Q: What is the target?

A: It is an ECF-subfamily RNA polymerase sigma-70 factor from Chitinophagaceae, or possibly one domain of it.

Q: Here is the target sequence: MPPFWANNTKGTLLEQDNLMDERELLRKVSASDETAFTVLFNNYYPLLSTHVFRITRSMPETEEIVQDVFFKIWMSRESLFNVENFKPYLWVIAKNQALNSLKKKARERNNQKTWLKNEYKSVADTGDSQLIYHSLIDEAISKLPPQQQKVFLLSRREGLKQAEIAAQMDLTLSTIKKYIQLATEFISNYIRERYHLIIPPLLLASLFF

And the starting design, a 68-residue minibinder: PDPERERRAEERAERFERFVRESGGELSEREKKYYRAAAELRRSTARFPLDAPGAPEFQARVILRVAR

Backbone model:
């Protein structure tokens, strides 16, 4: 049964062909096939560079992030066996590398709280952040209880604030806040366990609420 | 050849190496290997022009080499 927030269509024939070829490529990379890794890198280098450049506005930083991302993919290649949708997986890694870079710069500058806050916000706000995380987070949302799924739908689709969601669902604000806490913890854990990615629950909350 | 790119790569490589030195008690051996290899990756790829034919293939080969 498709999730209620998903479009009601399958991907295009080209997307289906890419998924089958790509799944085999990912399986080979997960088994340490170096030729397959080189193919995967070449396939995604232009797209990832374009995306990262929109975030950094810097070709030197873009090169560094793209290299770090694919280096991390190779070093954690066993995780690729479980990856169903590589593009969202890849984009989450790229965002995490940007956030890690901000944390390292903050440590080296010592106590620049304002700088770190502004850089973190800039990375989180680049492009449509929900589209970047779309497939991984949607997969996790589909595993939530229906009432918790509805909280995310009302926030995303209708832009309702938490008090408005509570009123529409005939629940207390306290209950909505509890649902958000439980749901973001579940989503974070689901993605960590399945994909070995760390997305903090507070970041998930900031993307939707 | 771009001396600024090589200087930036050296700065980044030293940041990785410094992070390992300062945090080494909290890092596993796998994590230490990761950051040291990342430093070598920065130094190795900085000498190769980004716009040369085969630049992505070169970067992939360097990644594979430093990961060994």

Where does it sit?

A: On target helices that present an aromatic patch, including Phe37, Phe41, Phe71 and Trp74, and the acidic Glu63, Glu64 and Asp68. Every structure and change in binding described here is computed, not measured.

Q: The first trial is Ala37Ile, in the binder's second helix, where alanine rests against target Phe71. What happens?

A: Computed binding goes down sharply. Isoleucine still meets Phe71, but binder contacts with target Glu64, Gln67 and Met75 are lost elsewhere. The branched side chain probably needs more room than this spot offers.

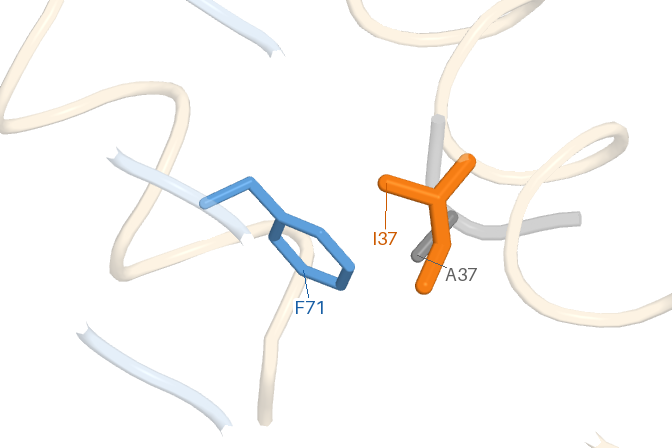
Ala37Ile beside target Phe71, with the old side chain gray, the new one orange and target residues blue. Each close-up shows one of several predicted models, with close polar atoms joined by dashes; the description keeps to bonds found in a majority of the models.

Q: What about Arg42Asn, in the same helix? The arginine lies against target Glu64, hydrogen-bonds to its backbone and forms a salt bridge with Asp68.

A: It ranks better and becomes the current lead. Asparagine only grazes target Gln67, while binder Leu50, Pro56 and Ile63 gain contacts with target Tyr45, Phe4 and Trp74, respectively. A shorter side chain may let the binder settle more closely.

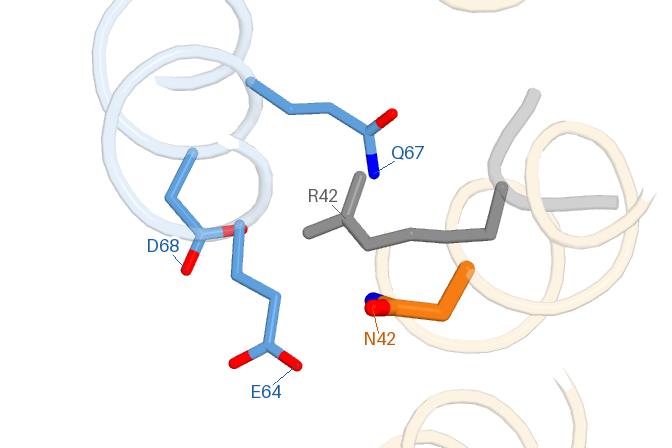
Arg42Asn with target Glu64, Gln67 and Asp68.

Q: In the binder's first helix, Arg8 touches target Pro60 and pairs with Glu64. How does Arg8Ala fare?

A: The predicted effect is negative. Alanine makes no lasting contact, and the binder's hydrogen bonds to target Tyr45 disappear too. The arginine's reach and charge likely help anchor this helix.

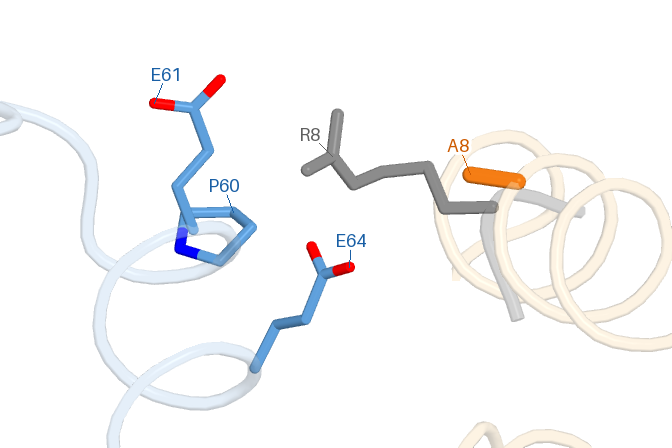
Arg8Ala near target Pro60, Glu61 and Glu64.

Q: And Arg5Tyr, Asn42Asp and Ala55Ser together, one in each helix? Arg5 brushes target Glu63, Asn42 brushes target Gln67, and Ala55 has no stable partner.

A: This variant ranks far worse, and the prediction cannot place it reliably on the target. Removing a positive charge and adding a negative one near an acidic surface may be responsible, but no single substitution can be blamed.

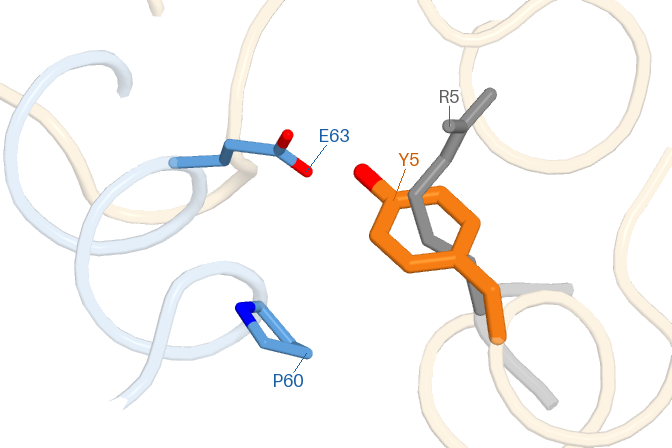
Arg5Tyr, with the variant laid onto the earlier design's pose, near target Pro60 and Glu63.

Q: Gln59, in the binder's third helix, lies against target Phe41 and hydrogen-bonds to Tyr45 and Gln67. What does Gln59Leu do?

A: It is predicted to improve binding and is carried forward. Leucine keeps the Phe41 contact and gives up the hydrogen bonds. A nonpolar side chain plausibly suits this aromatic neighbor, whereas glutamine's bonds may barely repay the cost of shedding water.

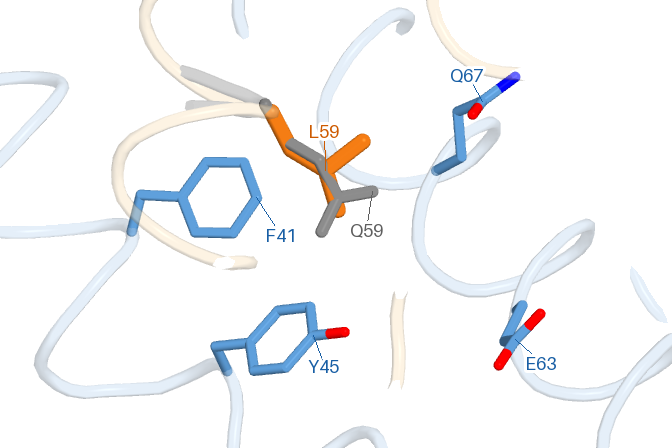
Gln59Leu among target Phe41, Tyr45, Glu63 and Gln67.

Q: Suppose Arg12His, Phe16Arg and Ala52Ile are combined. In the first helix, Arg12 touches target Glu64, pairs with Asp68 and sits near Lys104, while Phe16 contacts target Trp115, Leu116 and Glu119. Ala52, in a loop, skims target Phe4.

A: That design is predicted to bind more weakly. His12 hydrogen-bonds to target Lys104, Arg16 pairs with target Asp68 and Glu119, and Ile52 still only skims Phe4. The new polar contacts may not make up for the lost packing, though the effects cannot be separated.

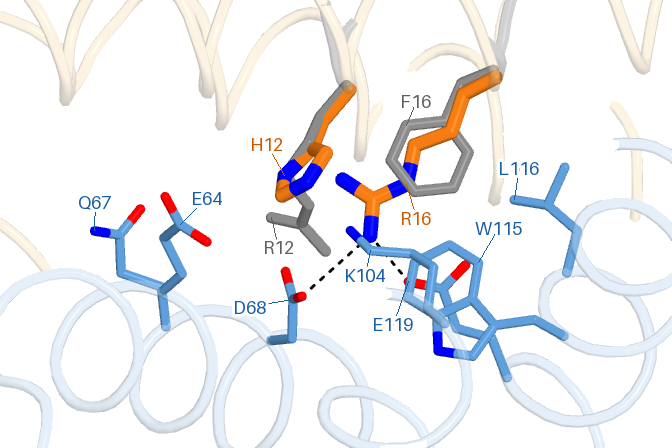
Phe16Arg and Arg12His with target Glu64, Asp68, Lys104, Trp115, Leu116 and Glu119.

Q: In the current lead, Arg8 still pairs with target Glu64. What about Arg8Leu?

A: Computed binding goes down. Leucine, like alanine, finds no steady partner, which suggests that nonpolar bulk cannot stand in for the salt bridge.

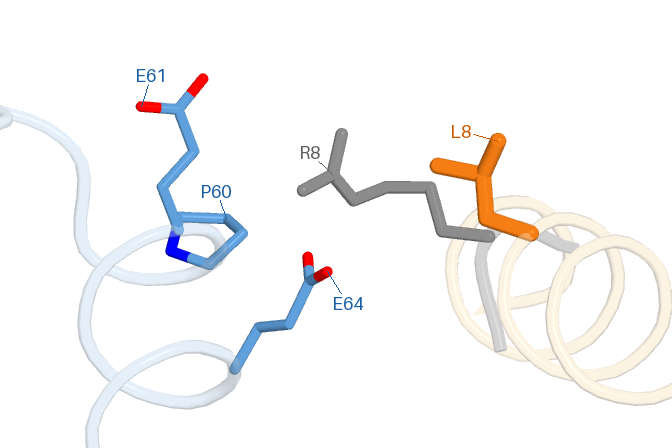
Arg8Leu near target Pro60, Glu61 and Glu64.

Q: The binder's loop residue Asp51 leans on target Pro3. How does Asp51Ser rank?

A: About the same, so it is not kept. Ser51 makes a backbone hydrogen bond to target Glu63, while contacts with target Trp115, Glu119 and Tyr120 are lost elsewhere. These changes may cancel out.

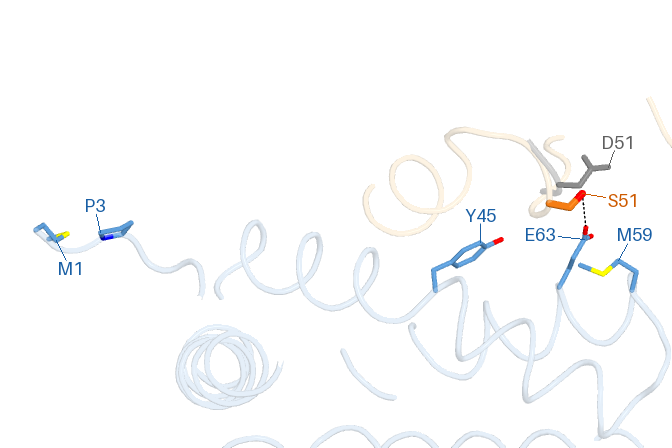
Asp51Ser with target Pro3, Tyr45 and Glu63.

Q: And Leu64Ile, in the third helix, where leucine nestles against target Glu34, Phe37 and Trp74?

A: The predicted effect is neutral, and leucine stays. Isoleucine reaches the same residues, so this spot seems to accept either hydrophobic shape.

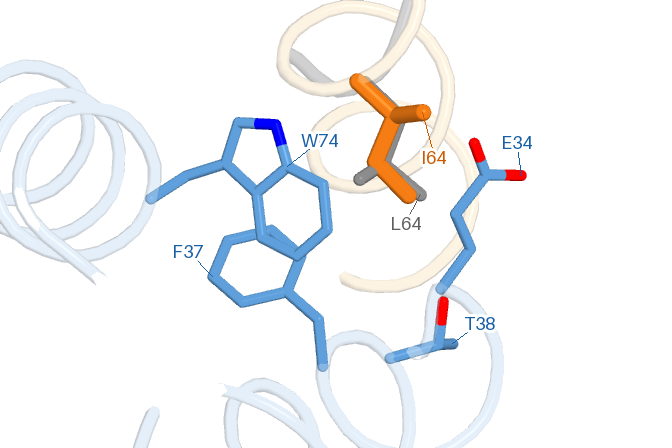
Leu64Ile among target Glu34, Phe37, Thr38 and Trp74.

Q: Tyr35, in the binder's second helix, touches target Leu116 and Tyr120 and hydrogen-bonds to the Leu116 backbone. What follows from Tyr35Trp?

A: Computed binding hardly moves, and the current lead stands. Tryptophan holds no consistent contact, which hints that the tyrosine's interactions contribute little.

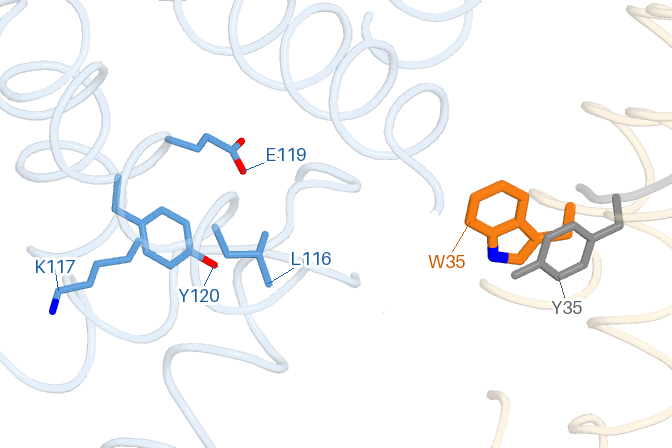
Tyr35Trp near target Leu116, Lys117, Glu119 and Tyr120.

Q: What about Phe16Tyr, Ala55Gly and Val62Ala together? Phe16 contacts target Trp115, Leu116 and Glu119. In the third helix, Ala55 grazes target Phe4 and Tyr45, and Val62 has no regular partner.

A: The variant is predicted to bind more tightly and becomes the current lead. Tyr16 only brushes target Asp68, and Gly55 and Ala62 make no steady contact, so their own contacts do not explain the gain. Binder Tyr34 now reaches target Lys72, and binder Leu50 rearranges against target Tyr45 and Glu63. The pose may have shifted, but no one substitution can take the credit.

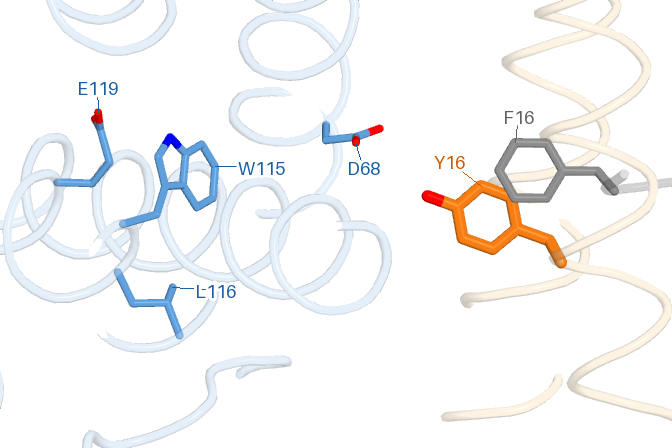
Phe16Tyr with target Asp68, Trp115, Leu116 and Glu119.

Q: The binder ends in Arg68, which forms a salt bridge with target Glu34. What does Arg68His do?

A: The ranking is essentially unchanged, and arginine is retained. Histidine scarcely reaches Glu34, so this terminal salt bridge is probably a minor contributor.

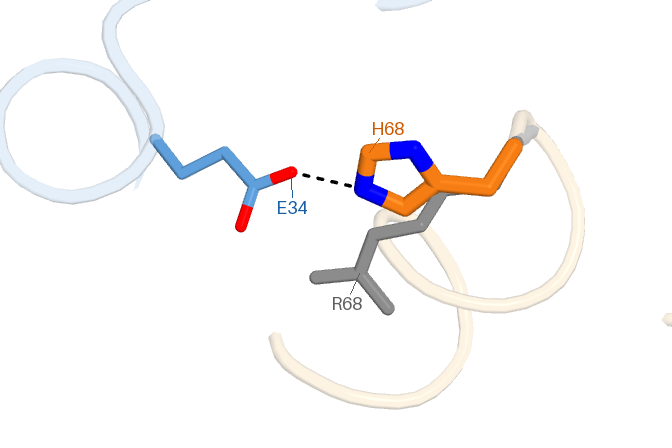
Arg68His beside target Glu34.

Q: Consider Tyr34Trp, Ala67Leu and Arg68Lys in one trial. Tyr34, in the second helix, lies against target Phe71, Lys72, Met75 and His196. Ala67, in the third, skims target Trp74 and Met75, and Arg68 pairs with target Glu34.

A: The predicted effect is strongly negative. Trp34 and Lys68 keep the same partners, and Leu67 presses against target Phe71, Trp74 and Met75. However, binder Leu50 loses its hold on target Tyr45, Glu63 and Val66. The combined bulk may lever that loop away.

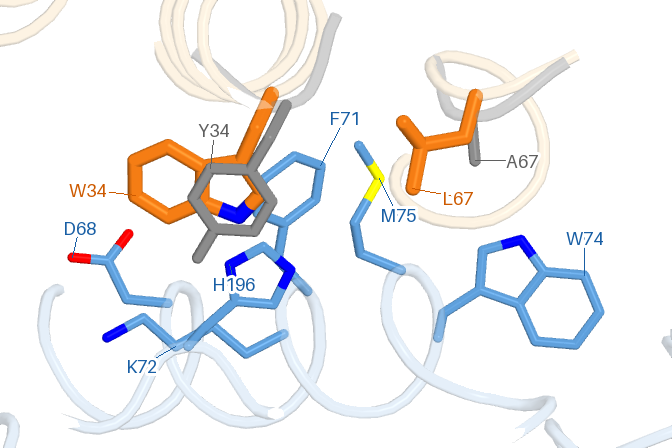
Tyr34Trp and Ala67Leu with target Phe71, Lys72, Trp74, Met75 and His196.

Q: How about Tyr34Gly, at that same position against target Phe71, Lys72, Met75 and His196?

A: It is predicted to impair binding. Glycine has only glancing contact with Phe71 and Met75, so the ring's packing is probably missed. Glycine may also loosen the helix.

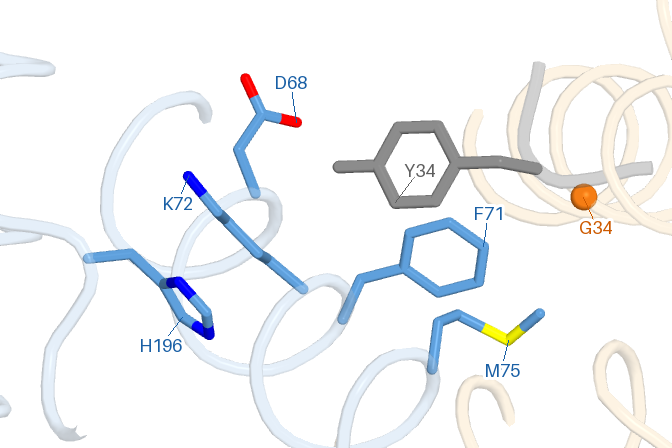
Tyr34Gly near target Phe71, Lys72, Met75 and His196.

Q: And Tyr34Trp alone, starting from those same tyrosine contacts?

A: It ranks worse, though by less than the triple substitution. Tryptophan keeps target Phe71, Lys72 and Met75 but loses His196. Given the glycine result, tyrosine seems the best fit of the three. Ala67Leu, Arg68Lys or both probably added to the earlier drop.

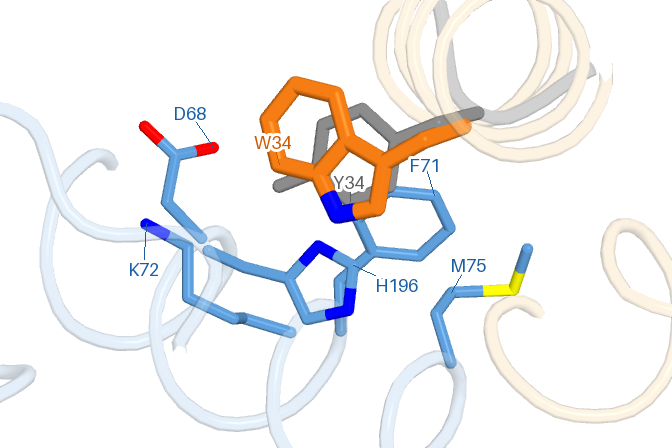
Tyr34Trp near target Phe71, Lys72, Met75 and His196.

Q: Which design ranks best overall?

A: The one carrying Phe16Tyr, Arg42Asn, Ala55Gly, Gln59Leu and Val62Ala. It ranks far better than the start, and its interface is predicted with confidence.

Its sequence is: PDPERERRAEERAERYERFVRESGGELSEREKKYYRAAAELNRSTARFPLDAPGGPEFLARAILRVAR

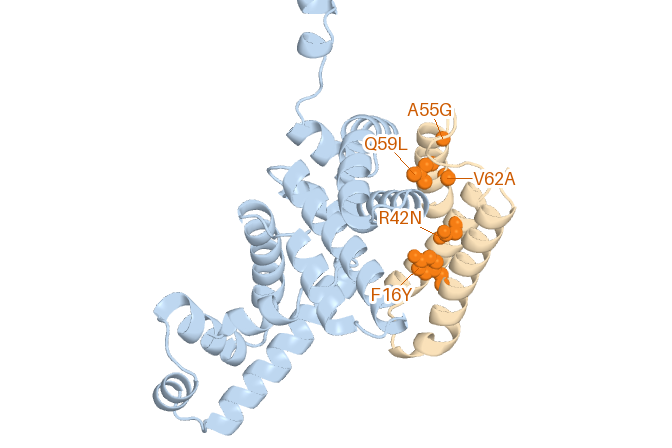
The whole final complex, with the target pale blue, the binder pale orange and side chains that differ from the start as orange spheres.

Q: What does this target want from a binder?

A: The predictions favor closely fitted hydrophobic packing on the aromatic patch. Binder Leu59 meets target Phe41, binder Ile63 and Leu64 cover target Phe37 and Trp74, and binder Tyr34, Ala37 and Leu41 gather around target Phe71. Among the residues tried, they favor tyrosine at 34, small alanine at 37, leucine at 59, and either leucine or isoleucine at 64.

Facing target Glu64 and Asp68, they favor arginine at binder position 8 and, less certainly, 12, but the shorter, neutral asparagine at 42. Binder positions 35, 51 and 68 tolerate the substitutions tried. The changes to avoid are extra bulk near target Phe71, removal of the ring at binder position 34, loss of binder Arg8's charge and, probably, added negative charge opposite the acidic surface.